# Designing a minibinder against a Knr4/Smi1-like domain-containing protein

The target was a Knr4/Smi1-like domain-containing protein.

Target sequence: MVAVMNEAFGPAERFRPVKAESWREIEEWAGLELPHDYKQFVDGYGDAVVFRHLCIAHPEGSEPLLKVMQEERQIFLAHVEGVFDKAPGESSGLGRFLPWAYHNFNGDLCLLVPPSADEPEWTVAVAFRQCPEVQIFPGGLVDFLRALTRREFPRGWPQVGFEWESVEGSPLI

Starting binder sequence: GKVTMQTAYRFRKLIHKYDVYVDVEPLPNGDFKLYLKVNGKLIIIIVPKKGHDDKQLDELEKKLKEAQ

In silico complex, binder last:
């Protein structure tokens, strides 16, 4: 996985591994283990703004991931409840989705989608803030980000090339 | 300035608080032009290539309050 990410996104020069206890705290709150490709990406690349508009949180960053997950999940659940007027057929499992990133300008929310009976692998969803839609993308988080490097953006996202900027501001020594 | 997670998240909180609809247009010089629709009013802002800082967000919040 590290070699795949380095090929797609360049070297992980912002090497900032998350403390095991920080991952454990999040996983205990979420009630499930997070996917390895996601944790490896965050360990290697840190807090980041990628493509100039996609903000990716780190558990020990200036806006800690657990805070972002908790706040944004509440907003997400309220949004989908208002859009569907009622639970669509059944609970659908939307309460298990985990926010991990957001679009800097339009406010779209990126969520990790846990495995289910119909989909045994983790996938990624985008909840569009400005219309009544949640779109699930094939593959894991690294696959999603690689598709963006090929200009396969969700609707309404600016078509920009890969740029990576650490919001920590300090280079690694 | 730099884009920070605090200023990026602050912008997200503002557009949520005031129920702002945002269209984004990339400009040739690398800036972004944002079309913010709120309470039937249109506010147009230019986001520098490096993103918002707190001063720009203070000015935006003032405009959003005035649009109420």
């Amino acid at each position: 996985m590290v070699a795949v990410m380095n090929e797609a996104f360049g070297p992980a020069e912002r090497f900032r591994p998350v403390k095991a206890e920080s991952w454990r705290e999040i996983e205990e709150w979420a009630g499930l283990e997070l996917p390895h490709d996601y944790k490896q990406f965050v360990d290697g690349y840190g807090d980041a703004v990628v493509f100039r508009h996609l903000c990716i949180a780190h558990p020990e960053g200036s806006e800690p991931l657990l805070k972002v997950m908790q706040e944004e999940r509440q907003i997400f659940l309220a949004h989908v409840e208002g859009v569907f007027d009622k639970a669509p057929g059944e609970s659908s499992g939307l309460g298990r989705f985990l926010p991990w990133a957001y679009h800097n300008f339009n406010g779209d929310l990126c969520l990790l989608v846990p495995p289910s009976a119909d989909e045994p692998e983790w996938t990624v969803a985008v909840a569009f803030r400005q219309c009544p839609e949640v779109q699930i993308f094939p593959g894991g988080l690294v696959d999603f980000l690689r598709a963006l490097t090929r200009r396969e953006f969700p609707r309404g996202w600016p078509q920009v090339g890969f740029e990576w900027e650490s919001v920590e501001g300090s280079p690694l020594i | 300035g730099k884009v920070t997670m605090q200023t990026a998240y602050r912008f997200r909180k503002l557009i949520h608080k005031y129920d702002v609809y945002v269209d984004v247009e990339p400009l040739p010089n690398g800036d972004f032009k944002l079309y913010l629709k709120v309470n039937g009013k249109l506010i147009i802002i230019i986001v520098p290539k490096k993103g918002h800082d707190d001063k720009q967000l203070d000015e935006l919040e003032k405009k959003l309050k005035e649009a109420q």

All structures and effects on binding came from computed models of the complex, and none was measured.

## The edge of the first strand

The first variant changed V to K at position 20, a binder loop residue that made a backbone hydrogen bond to target R129. The mutation was predicted to reduce affinity, and the starting design remained the parent, the best design so far and the basis for further mutations.

K20 kept the hydrogen bond, but binder I15, H16 and V22 lost packing against target R129, I75 and F105, respectively. New hydrogen bonds elsewhere did not compensate. A positive charge beside the target's arginine may have unsettled this edge.

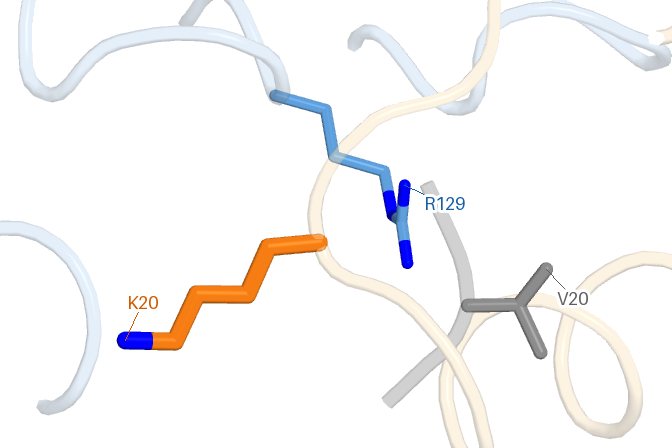
V to K at position 20 near target R129, with the old binder laid onto the new pose, the old side chain gray, the new one orange and the target blue. In every panel, a dashed line is a polar contact in that particular model; the text follows the consensus of the predictions, so the two can differ.

The next variant combined F to L at position 11, V to F at position 22 and L to M at position 34. All three original residues lay against target F105. F11, in the binder's helix, also touched target N104, while V22, in the first strand, touched target N106 and made a backbone hydrogen bond to Q130. Relative to the parent, the mutations made the modelled interaction weaker, and they were dropped.

M34 still met target F105, but L11 only grazed its partners, and F22 kept just a faint contact with target Q130. The lost packing and hydrogen bond probably mattered, although no single mutation could be blamed.

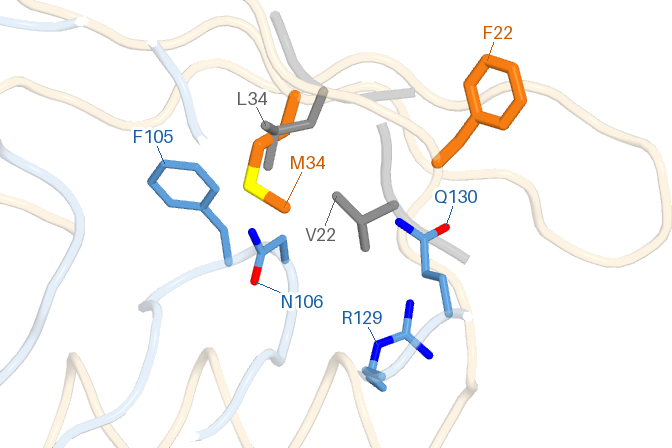
V to F at position 22 and L to M at position 34, with target F105, N106, R129 and Q130.

## The amino terminus and first strand

The mutation V to Y at position 3 replaced a binder loop residue that only brushed target V49 and V167. In the models it probably made no difference to binding, so the parent stayed. Y3 settled against both valines, and binder K49 gained a salt bridge to target E163. The contacts did not explain why these additions brought no benefit.

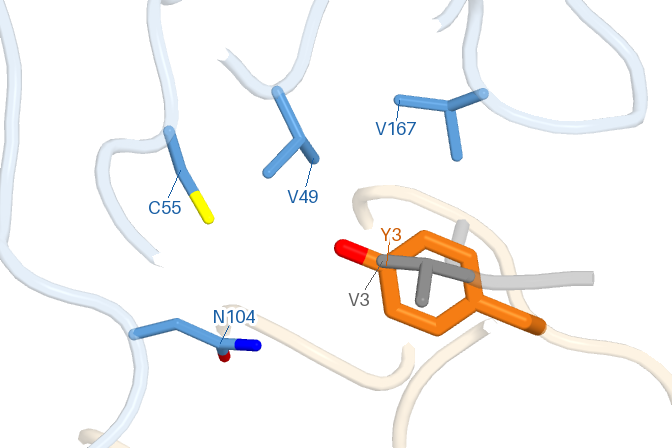
V to Y at position 3, with target V49, C55, N104 and V167.

Another variant paired K to M at position 2 with Y to F at position 21. Binder K2 had no stable partner, and Y21 rested on target Q130. When the variant was compared with the parent, its predicted binding was judged equivalent, and it was not kept. M2 skimmed target E168 and G169, while F21 preserved the contact with Q130, suggesting that the tyrosine hydroxyl contributed little.

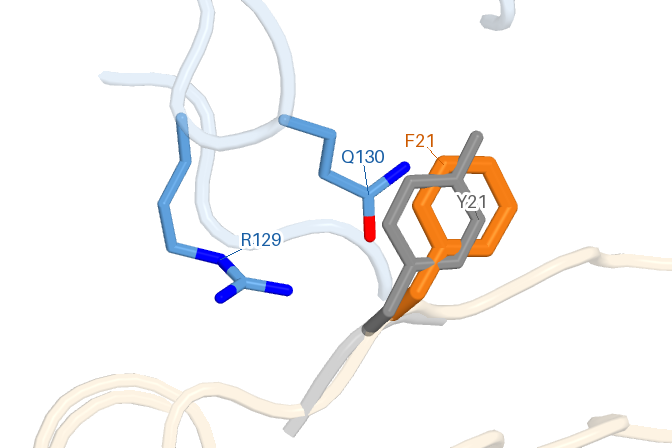
Y to F at position 21, with target R129 and Q130.

## The surfaces around target C55 and F105

Next, A to K at position 8 was combined with V to F at position 47. In the binder's helix, A8 scarcely reached target C55, Y102 and N104, while the binder loop residue V47 touched target F105. The pair was predicted to enhance affinity, and this variant became the parent.

K8 lay against target V49, C55 and V167, and F47 covered both N104 and F105. Binder M5 and Q6 gained backbone hydrogen bonds to target S62, and binder K49 traded packing on target R52 for a salt bridge to E163. Both larger side chains plausibly filled unused space, lysine through its hydrocarbon stem, but their contributions could not be separated.

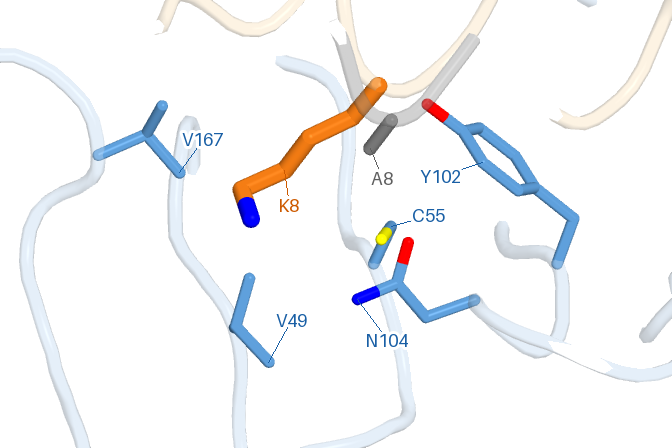
A to K at position 8, with target V49, C55, Y102, N104 and V167.

The following variant carried V to S at position 20 and F to W at position 32. Binder V20 bonded to target R129 through the backbone, and F32, in the binder's second strand, contacted target R52, F105 and P158. The computed interaction was neither stronger nor weaker than that of the parent, which was retained.

S20 preserved the bond, so this role did not appear to require valine. W32 added target H53 to the existing contacts, but binder V22 lost target N106 and binder F47 lost target N104. The gain and losses may have cancelled.

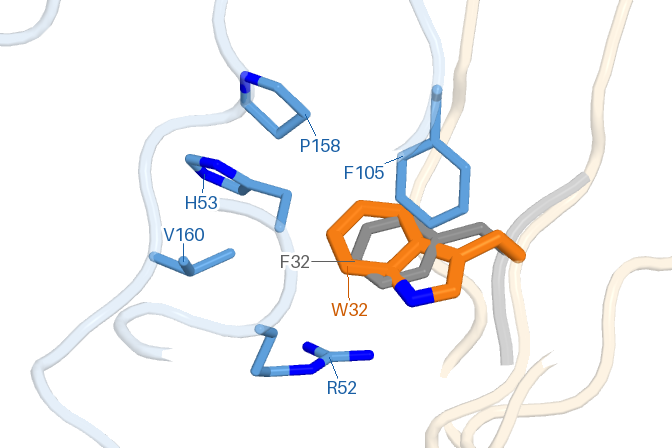
F to W at position 32, with target R52, H53, F105, P158 and V160.

## Along the binding face of the helix

The mutation M to Y at position 5 altered the start of the helix, where M5 nestled against target D47, C55 and V167 and made a backbone hydrogen bond to S62. It was predicted to impair binding severely and was discarded.

Of those partners, Y5 retained only V167, and neighbouring binder Q6 also lost its hold on target S62. A rigid aromatic ring probably could not fit where the slender, flexible methionine had lain.

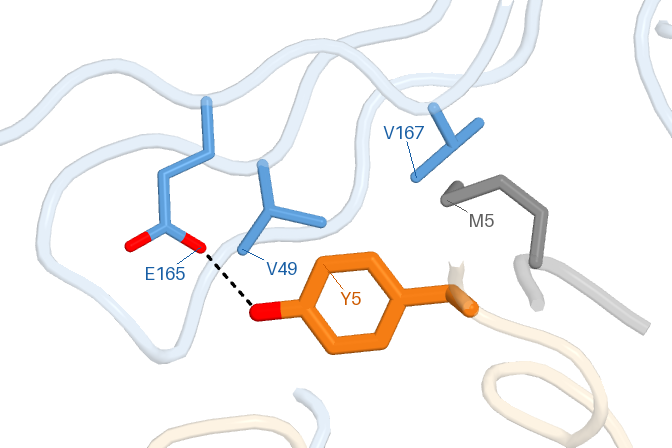
M to Y at position 5, with the old binder laid onto the new pose and target V49, E165 and V167 drawn.

A further variant joined M to L at position 5 with H to Q at position 16. Binder M5 occupied the site just described, and H16, farther along the helix, leaned on target I75. Set against the parent, the variant was judged worse in predicted binding, and neither mutation was kept.

L5 retained methionine's partners and added a backbone hydrogen bond to target Y102. Q16 exchanged the I75 contact for a hydrogen bond to target E72, and binder V22 lost target N106. The new polar contacts may not have repaid the lost packing, although a poorer fit of leucine was also possible.

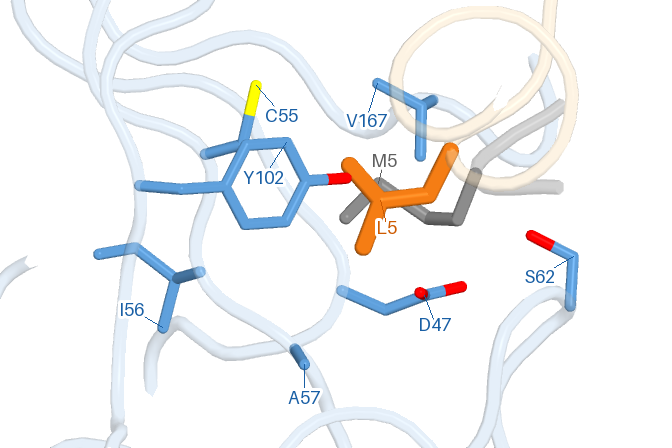
M to L at position 5, with target D47, C55, I56, A57, S62, Y102 and V167.

Two side chains were then shortened, by I to V at position 15 and L to A at position 27. Binder I15 touched target N106 and R129, with a backbone hydrogen bond to the latter, while L27 in the first strand hardly reached target R52. The pair was predicted to be neutral for affinity, and the parent stood.

V15 lost N106 but kept both interactions with R129, and A27 had no lasting contact. The trimmed atoms apparently carried little of the interface.

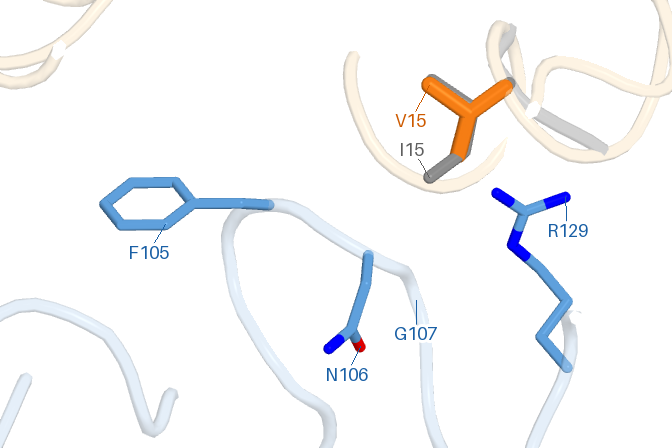
I to V at position 15, with target F105, N106, G107 and R129.

The next variant combined K to Y at position 8, R to K at position 12 and L to I at position 42. Binder K8 lay on target V49, C55 and V167. Binder R12 contacted target E72, Y102 and G107, forming a salt bridge to E72 and a hydrogen bond to the G107 backbone, but it sat near the positive target R129. L42, in the binder's third strand, had no stable target contact. Together the mutations made the modelled interaction stronger, and the variant became the parent.

Y8 added target N104 to its predecessor's contacts. K12 kept the packing and salt bridge, losing the hydrogen bond but also the close approach to R129, while I42 remained out of contact. Broader packing and reduced repulsion were both plausible causes, and neither was isolated.

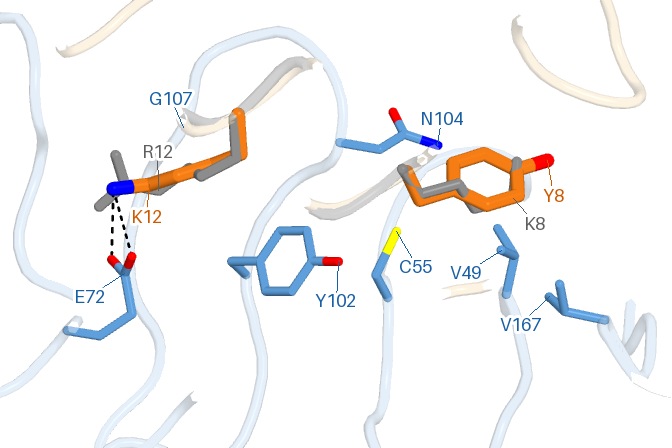
R to K at position 12 and K to Y at position 8, with target V49, C55, E72, Y102, N104, G107 and V167.

The mutation F to Y at position 11 added a hydroxyl to a ring that rested on target N104 and F105. According to the models it probably improved binding, and it was carried into the parent.

Y11 held both contacts and formed a hydrogen bond to the backbone of target F105. Since this was the only mutation, that bond was the likely source of the gain, even though binder V22 and K49 lost packing on target F105 and R52, respectively.

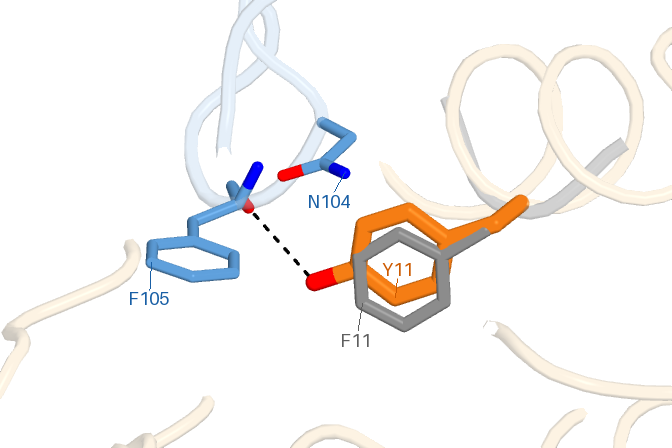
F to Y at position 11, with target N104 and F105.

## The acidic patch beside the helix

Another variant changed Q to H at position 6, where binder Q6 touched target S62 and made a backbone hydrogen bond to it. Its computed binding was judged equivalent to the parent's, so glutamine stayed. H6 kept those interactions and added a hydrogen bond to target E63, perhaps offset by the loss of a salt bridge between binder K50 and target E165.

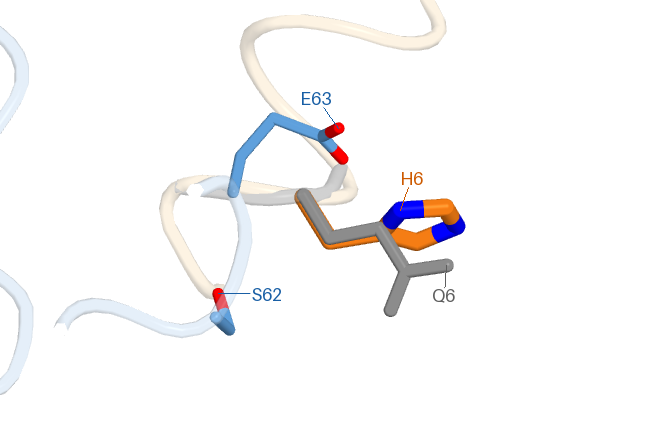
Q to H at position 6, with target S62 and E63.

The helix then received M to L at position 5, Y to R at position 9 and Y to F at position 11. In this parent, M5 reached target E168 as well as its earlier partners. Binder Y9 lay against target E63, V68, E72 and Y102, with hydrogen bonds to E71 and E72 and a backbone hydrogen bond to Y102. Binder Y11 engaged target N104 and F105. The combination was predicted to reduce affinity sharply and was rejected.

R9 formed salt bridges to target E63, E71 and E72 but lost V68 and the bond to Y102. L5 lacked methionine's backbone bonds to target S62 and E168, and F11 gave up target N104 and the bond to F105. Complementary charge apparently could not offset these losses, although the cost could not be assigned to arginine alone.

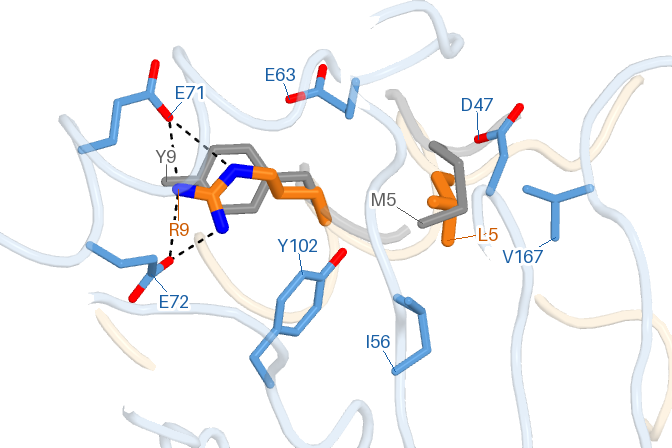
M to L at position 5 and Y to R at position 9, with target D47, I56, E63, E71, E72, Y102 and V167.

Next, M to E at position 5 was paired with Y to V at position 21. Binder M5 sat among target D47, C55, V167 and E168, and binder Y21 touched target Q130. The mutations made the predicted interaction far weaker, and the parent was unchanged.

The variant could not be placed reliably on the target, so its contacts were unknown. A glutamate near target D47 and E168 might have been repelled, though the loss of the ring at position 21 could also have contributed.

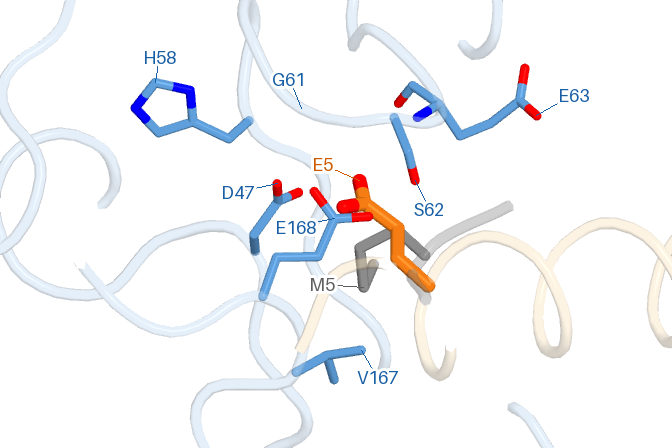
M to E at position 5, with the variant laid onto the earlier design's pose and target D47, H58, G61, S62, E63, V167 and E168 drawn.

## The patch at target C55 and V167

The mutation Y to I at position 8 replaced a ring that covered target V49, C55, N104 and V167. It was expected to make no real difference to binding, and tyrosine was retained. I8 kept C55 and V167 and met target Y102 in place of V49 and N104. The site seemed to accept nonpolar bulk whether or not it was aromatic.

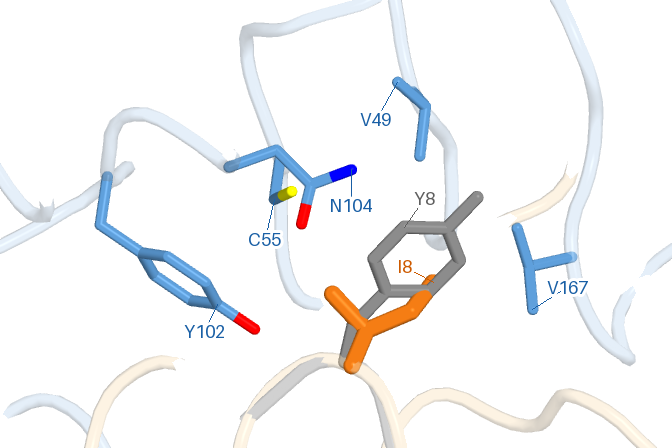
Y to I at position 8, with target V49, C55, Y102, N104 and V167.

## The whole interface

The best design differed from the start by A to Y at position 8, F to Y at position 11, R to K at position 12, L to I at position 42 and V to F at position 47. Its predicted binding was far better than the starting design's, and its interface was modelled with confidence.

Final binder sequence: GKVTMQTYYRYKKLIHKYDVYVDVEPLPNGDFKLYLKVNGKIIIIIFPKKGHDDKQLDELEKKLKEAQ

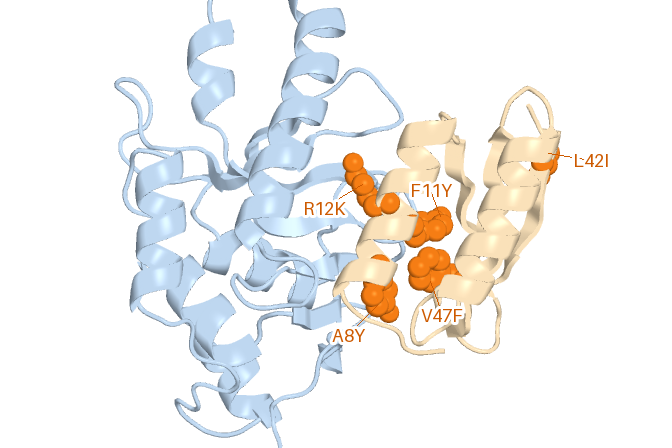
The final complex, with the target pale blue, the binder pale orange and the side chains that differ from the start as orange spheres.

The predictions favored a binder helix anchored by a flexible methionine at position 5 and a tyrosine at position 9 that combined packing with hydrogen bonds to target E71 and E72. They also favored a sizeable side chain at position 8, tyrosine or isoleucine, over target C55 and V167, and a positive residue at position 12 beside target E72. The clearest single preference was for tyrosine at position 11, bonded to the backbone of target F105.

Beyond the helix, the favored design surrounded target F105 with the nonpolar binder residues V24, F32, L34 and F47, and held target R129 and Q130 through backbone hydrogen bonds from binder positions 20 and 22. The predictions argued against lysine at position 20 and against replacing M5, since every variant that did so fared worse. Less certainly, because the mutations came in groups, they disfavored arginine at position 9, leucine at 11, glutamine at 16 and a bulky ring at 22.